Biochemist: The target is a phage-related protein from Bacillales: MKNQLIPYQKRDGTCPVDEFIDSLNQKDSAKVLRAMLILEELGLRAGAPLVKHLQDGIFELRVKQSSNIQRIMLFHWFQGNLILLHGFTKKTQKTPSSELERAKRYRADFLIRYAKEQIQDYLVEITERRGTNHE

The starting nanobody, numbered sequentially like the target, is: QVQLQESGGGLVQAGGSLRLSCAASGRTSRILAYGWYRQAPGKEREFVATIVVMEKTYYADSVKGRFTISRDNAKNTVYLQMNSLKPEDTAVYYCAARKYVVPLSAGRDEENYDYWGQGTQVTVSS

Folding the sequences together gives this model.
């Protein structure tokens, strides 16, 4: 089964994961992208230390950095489609409850807006939108 | 939003070596991969090498064992080390960069690259 990492897009067209990656320096963003590639290859069954289940089907992709730890929140939609909800830099060992609640809010928004039959239309939309930013 | 500038081209004797550089500037945070392509007169542009997020590299069969792609993150620069050069390596060499898209897998397809440099000429004489 192939895994697909699919970024969630807010109603205003912004992508919280893209904004998170853009906020990082080059070394940290490269590590986040590398962790995402490994997750795509292995899926959620990779388990710790790469990915951890937090609560109610929300998972945390864990990207280690020396003094800061980057995290990406995600959930499994269907058939290996993993929806990336948002990212943050973790400054303590505990995941802040606000980040978990934000992930749940984004998941609820995604699921209200998209049925499983719409996945190909969504993939085309987000790919075209993200491709047009190079001008 | 991302600019790529190649350098290091020139004239070199067959069997010699040359190192190309590609300096990237602008918003590079989402660059998944860098690649090198080349185009000889009268031919279509062809894939040479790609480096995906620091570690995975891929090469065209015609250059395997002779060319090495690498990246210096601190300088935001990609290199192509070319050894054992042959006259058929003569071409304009282009640096290209690709943002991540779905799927995230390494892409070698020319159409998946978002940004391109102006090119640098490499000429290998007999």
């Amino acid at each position: 089964m192939k895994n697909q990492l699919i970024p969630y897009q807010k109603r205003d067209g912004t992508c919280p994961v893209d904004e998170f990656i853009d906020s990082l320096n080059q070394k940290d963003s490269a590590k986040v992208l590398r962790a995402m590639l490994i997750l795509e290859e292995l899926g959620l069954r990779a388990g710790a230390p790469l990915v951890k289940h937090l609560q109610d089907g929300i998972f945390e992709l864990r990207v280690k950095q020396s003094s800061n730890i980057q995290r990406i929140m995600l959930f499994h939609w269907f058939q290996g489609n993993l929806i990336l909800l948002h990212g943050f830099t973790k400054k303590t060992q505990k995941t802040p409850s606000s980040e978990l609640e934000r992930a749940k809010r984004y998941r609820a928004d995604f699921l209200i807006r998209y049925a499983k039959e719409q996945i190909q239309d969504y993939l085309v939309e987000i790919t075209e939108r993200r491709g047009t930013n190079h001008e | 939003q991302v600019q790529l500038q190649e350098s290091g081209g020139g004239l070199v004797q067959a069997g010699g070596s040359l190192r190309l550089s590609c300096a990237a500037s602008g918003r590079t945070s989402r660059i998944l991969a860098y690649g090198w392509y080349r185009q000889a007169p009268g031919k279509e542009r062809e894939f040479v090498a790609t480096i995906v997020v620091m570690e995975k590299t891929y090469y065209a069969d015609s250059v395997k064992g002779r060319f090495t792609i690498s990246r210096d993150n601190a300088k935001n620069t990609v290199y192509l080390q070319m050894n054992s050069l042959k006259p058929e390596d003569t071409a304009v060499y282009y640096c290209a960069a690709r943002k991540y898209v779905v799927p995230l897998s390494a892409g070698r397809d020319e159409e998946n690259y978002d940004y391109w440099g102006q090119g640098t000429q490499v000429t290998v004489s007999s």

Structural biologist: All structures and binding effects here are computed, not measured.

Biochemist: What does I31->L + V53->M do in the binder's CDR1 and CDR2?

Structural biologist: The start has no reliable pose, so its contacts are unknown. The calculation rates this design about the same and cannot place it either. The start remains the running best.

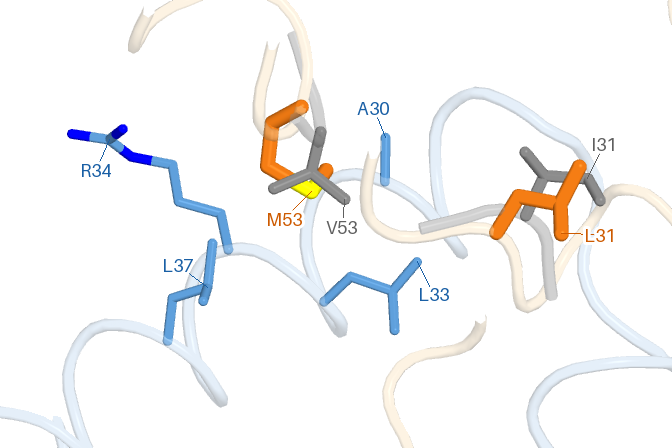
I31->L + V53->M near target A30, L33, R34 and L37, with old side chains gray, new ones orange and target residues blue. Dashes in these pictures mark polar contacts in a single prediction; a bond that most other predictions lack is treated as absent in the text.

Biochemist: And S29->W + L104->W, in CDR1 and CDR3?

Structural biologist: The pair is disfavored. With both poses uncertain, contacts cannot say why.

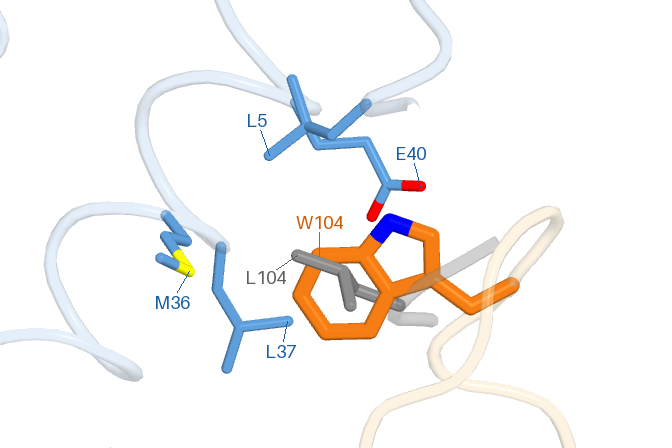
L104->W near target L5, M36, L37 and E40.

Biochemist: What about R30->S + E55->G, in CDR1 and CDR2?

Structural biologist: The calculation disfavors it too, again without a dependable pose.

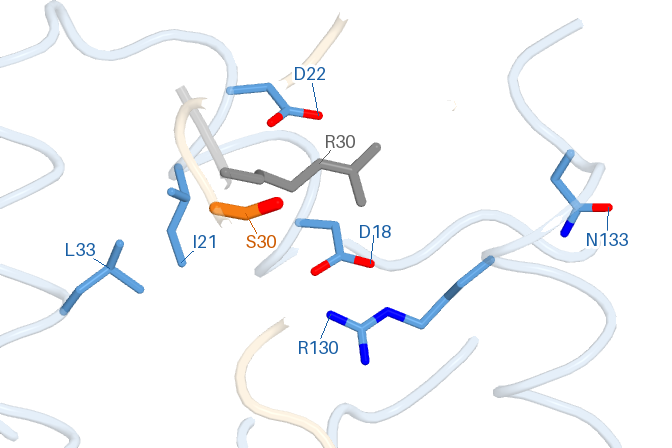
R30->S near target D18, I21 and D22.

Biochemist: And R30->V + V53->D?

Structural biologist: It is disfavored against the start, and its placement stays unresolved.

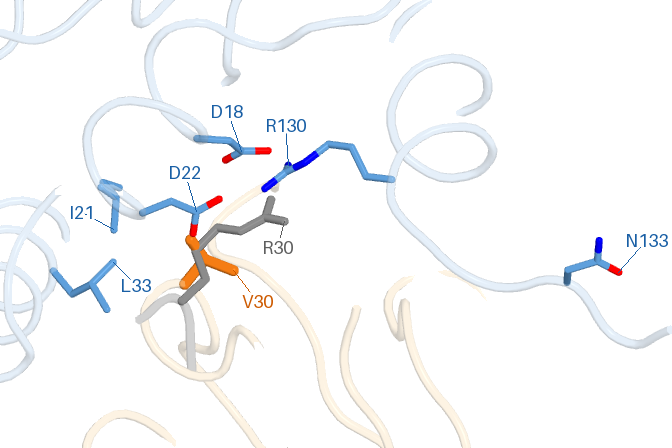
R30->V near target D18, I21 and D22.

Biochemist: How does S29->N fare alone?

Structural biologist: It is strongly favored and becomes the running best. In a now credible pose, binder N29 hydrogen-bonds to the backbone of target I21, D22 and L24, and rests against target I21, D22 and S29. Its amide probably anchors CDR1 by pairing with exposed backbone at a helix end.

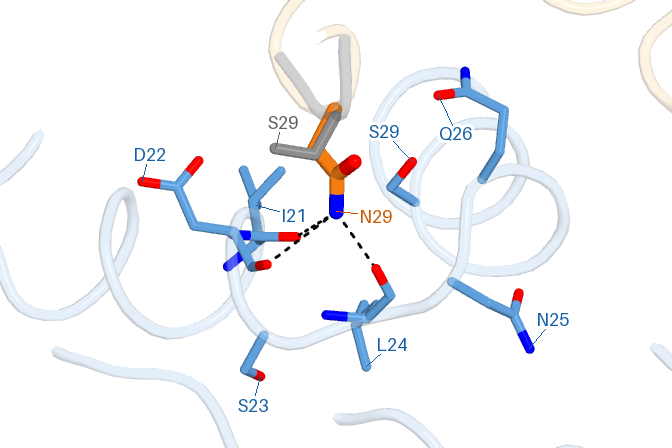
S29->N near target I21, D22, L24 and S29.

Biochemist: On that background, what about Y100->W + V101->S in CDR3?

Structural biologist: Binder Y100 hydrogen-bonds to target D18 and R130 and lies against I21, L33, M36 and R130; binder V101 has no lasting contact. The calculation favors the pair, and both are kept. W100 meets target P7, L33, M36 and R130, bonds to D18, and uses its backbone to bond to R130, which S101 grazes. The larger ring may fill this site better, though neither replacement is isolated.

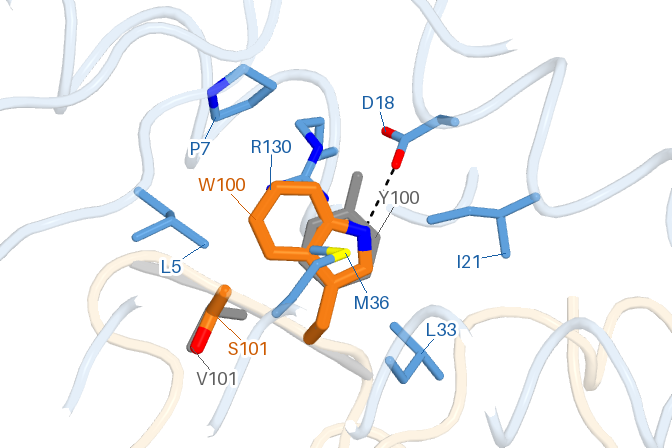
Y100->W + V101->S near target P7, D18, M36 and R130.

Biochemist: And R30->S + P103->Q?

Structural biologist: Binder R30 forms salt bridges with target D18 and D22, while P103 in CDR3 brushes target E40. This design is strongly disfavored. Both new residues make only glancing contact, and binder S105 loses its hydrogen bond to target E40. Lost packing at 30 or a looser CDR3 could be responsible.

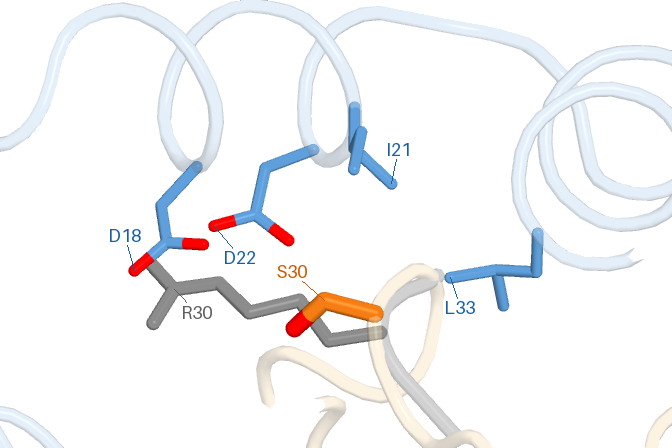
R30->S near target D18, I21, D22 and L33.

Biochemist: What happens with L32->E + V53->N?

Structural biologist: Binder L32 sits against target L37, and V53 against target L33 and R34. The calculation strongly disfavors the change. N53 keeps those neighbors and bonds to target L33's backbone, but E32 only skims L33. A carboxylate probably suits this hydrophobic helix face poorly.

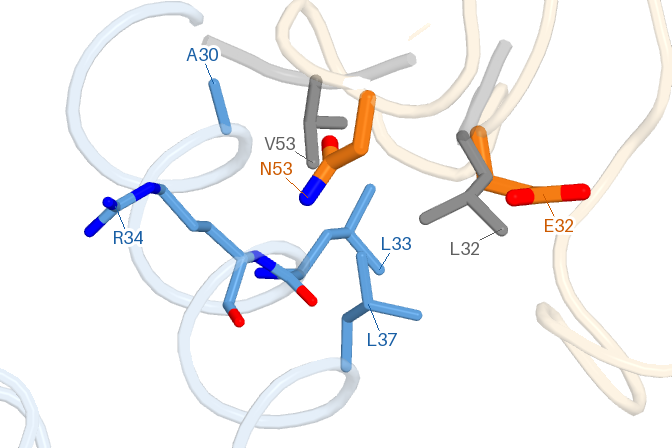
L32->E + V53->N near target L33, R34 and L37.

Biochemist: And K99->H + P103->K, both in CDR3?

Structural biologist: Binder K99 hydrogen-bonds to target N133 and the backbone of R130; P103 lightly touches target E40. The pair is strongly disfavored. Neither new residue holds a contact, so losing lysine's bonds, proline's rigidity or both may explain it.

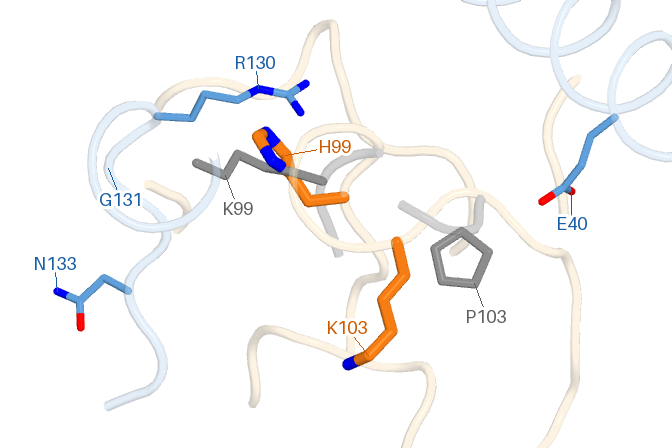
K99->H + P103->K near target E40, R130 and N133.

Biochemist: How about N29->W + W100->I?

Structural biologist: Binder N29 holds the target backbone around D22, while W100 spans target P7, L33, M36 and R130. This is strongly disfavored, and no trustworthy pose remains. Plausibly, two anchors are disrupted together.

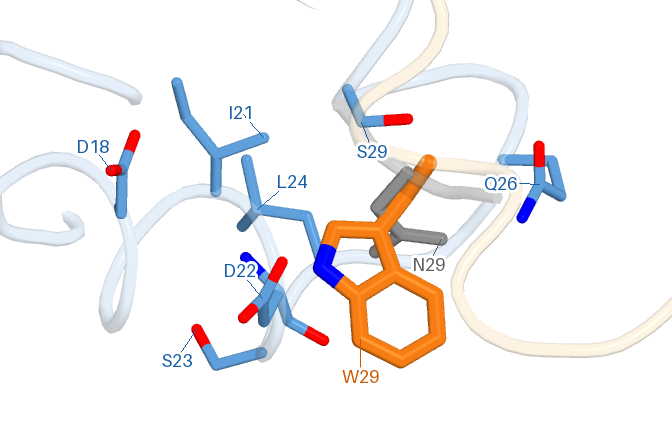
N29->W laid onto the earlier design's pose, near target I21, D22 and L24.

Biochemist: And T28->N + W100->E?

Structural biologist: Binder T28 in CDR1 hydrogen-bonds to target Q26, and W100 occupies its largely hydrophobic site. The calculation strongly disfavors this design. The pose changes, leaving N28 grazing target K2 and E100 without a stable partner. Glutamate likely fits badly among hydrophobic residues beside target D18.

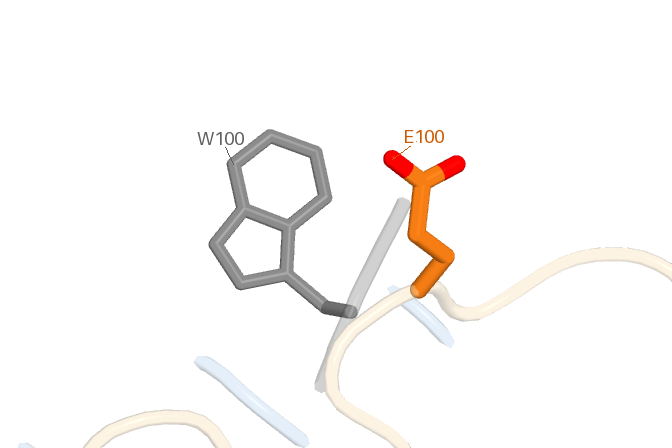
W100->E with the old binder laid onto the new pose and no target residue close enough to draw.

Biochemist: What does K99->I + V102->L do?

Structural biologist: Binder K99 bonds to target R130 and N133, and V102 nestles against target Q4, I6 and L123. The result is disfavored. L102 shifts to target I6, P7 and I126, I99 disengages, and W100 loses its bond to target D18. The missing hydrogen bonds may outweigh the new packing.

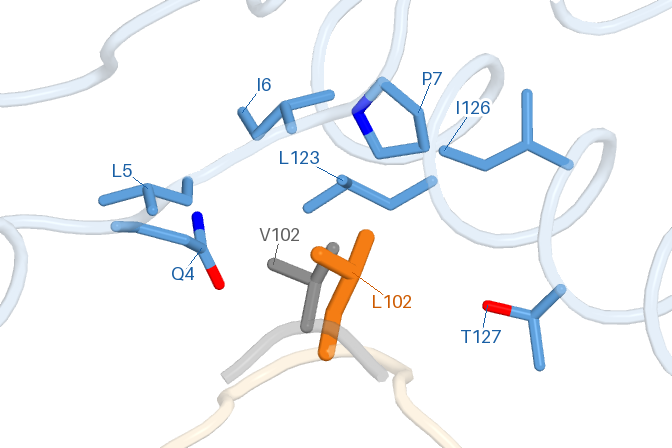
V102->L near target I6, P7, L123 and I126.

Biochemist: And W100->F by itself?

Structural biologist: Binder W100 combines broad packing with a bond to target D18. Phenylalanine is disfavored. It retains target P7, M36 and R130 but loses L33 and the D18 bond, suggesting that ring size and a hydrogen-bond donor matter here.

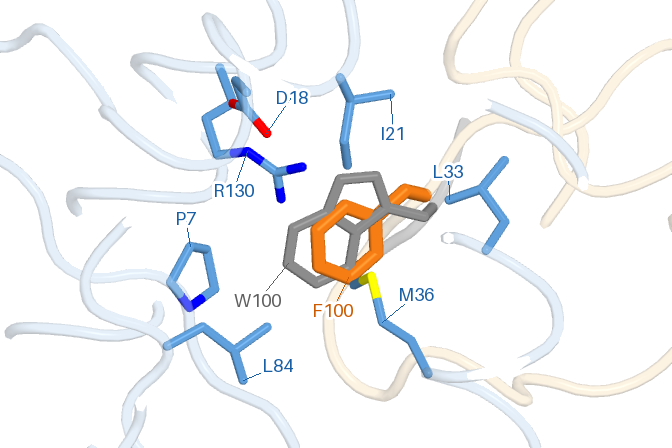
W100->F near target P7, D18, L33, M36 and R130.

Biochemist: What about M54->N + L104->M?

Structural biologist: Binder M54 in CDR2 touches target A30 and R34; L104 lies against target L5, M36, L37 and E40. The calculation favors this design, making it the running best. N54 meets target R34 and L37, while M104 keeps leucine's contacts. Binder V53 gains target A30, and framework N76 bonds to target Q26. A subtle reseating may help, but neither replacement can take sole credit.

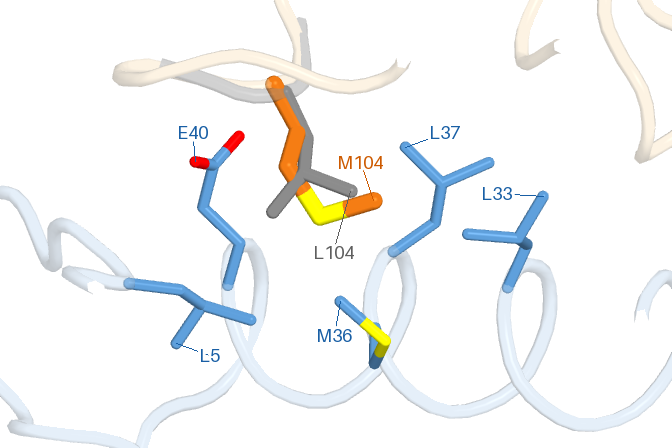
L104->M near target L5, M36, L37 and E40.

Biochemist: From there, L32->W + N54->W?

Structural biologist: Both old residues touch target L37, and N54 also meets target R34. The pair is strongly disfavored. Both tryptophans reach target L33, with W54 retaining R34 and L37, but binder V53 loses L33 and N76 loses target Q26. The rings probably crowd this helix face.

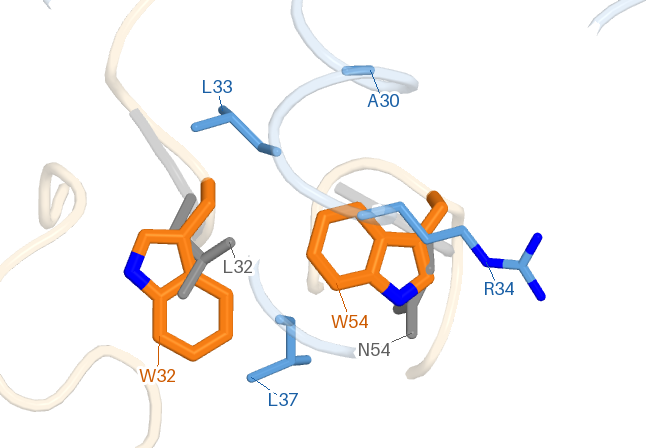
L32->W + N54->W with the old binder laid onto the new pose, near target L33, R34 and L37.

Biochemist: And R30->K + L32->K?

Structural biologist: Binder R30 pairs with target D18 and D22, and L32 covers target L37. The calculation strongly disfavors the lysines. K30 keeps a salt bridge only to D22, and K32 still meets L37. Charge against that hydrophobic residue may be the cost, though the effects are not separated.

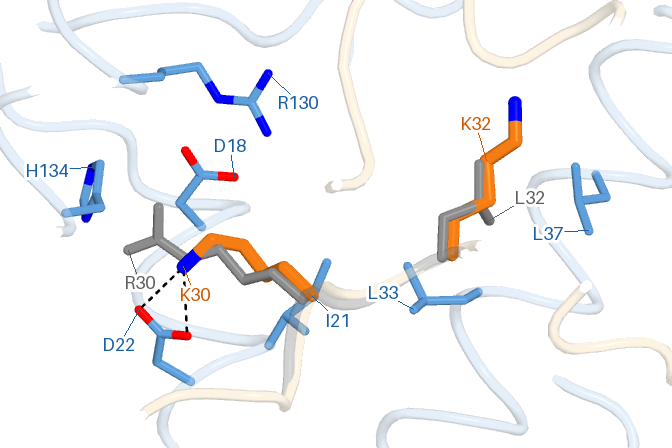
R30->K + L32->K near target D18, D22 and L37.

Biochemist: How does S101->I + P103->D fare?

Structural biologist: Binder S101 grazes target R130, and P103 skims target Q4 and E40. It is disfavored. I101 gains packing with target T127 and R130, but D103 sits near target E40, where repulsion may outweigh that gain.

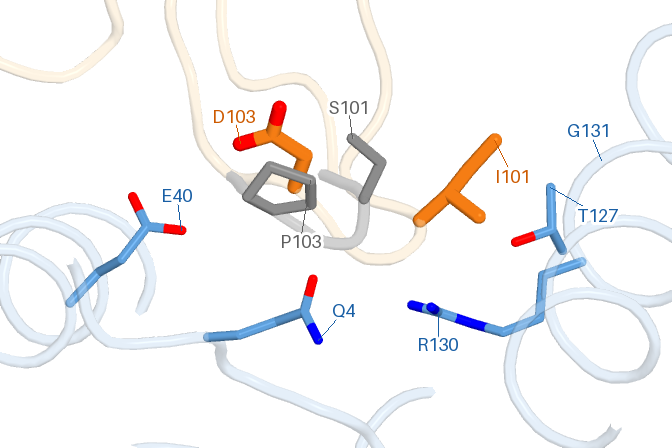
S101->I + P103->D near target E40, T127 and R130.

Biochemist: And R30->L alone?

Structural biologist: Binder R30 has both packing and salt bridges with target D18 and D22. The calculation is essentially indifferent, so the running best stays. L30 lies against target D18, I21 and D22, suggesting that sufficient packing can stand in for the salt bridges.

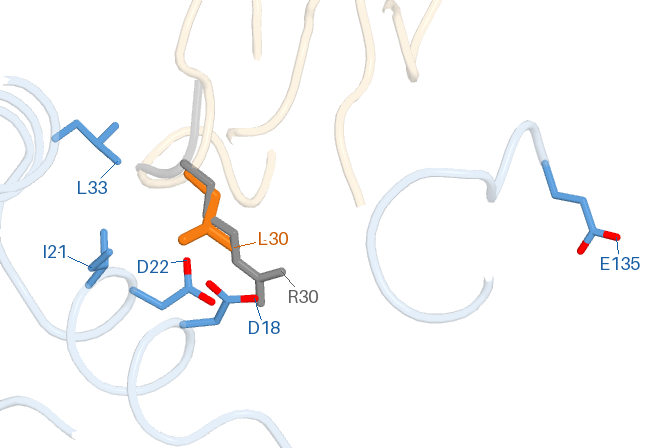
R30->L near target D18, I21 and D22.

Biochemist: Which design is best overall?

Structural biologist: The one carrying S29->N + M54->N + Y100->W + V101->S + L104->M. It is strongly favored over the start, with a confidently predicted interface: QVQLQESGGGLVQAGGSLRLSCAASGRTNRILAYGWYRQAPGKEREFVATIVVNEKTYYADSVKGRFTISRDNAKNTVYLQMNSLKPEDTAVYYCAARKWSVPMSAGRDEENYDYWGQGTQVTVSS

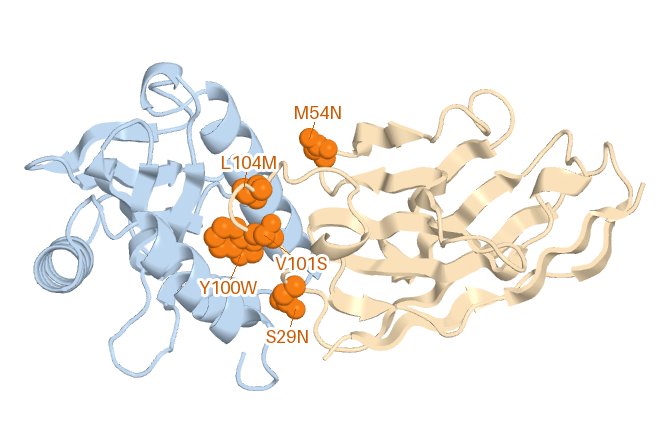
The final complex, with the target pale blue, the binder pale orange and side chains differing from the start as orange spheres.

Biochemist: What does this target want from a binder?

Structural biologist: The predictions favor two anchors, each supported by a single replacement: asparagine at binder position 29, bonding to the target backbone around D22, and tryptophan at 100, covering target P7, L33, M36 and R130 while bonding to D18. Binder position 30 accepts arginine or leucine.

The other preferences rest on paired replacements and are less certain. They point to moderately sized hydrophobic side chains at binder 32, 53 and 104 along the target helix bearing L33 and L37, with asparagine at 54. In CDR3, they also favor lysine at 99 reaching target R130's backbone, valine at 102 and proline at 103. The calculation disfavors designs with charge at binder 32, acids at 100 or 103, serine at 30, or bulky rings at 29, 32 and 54.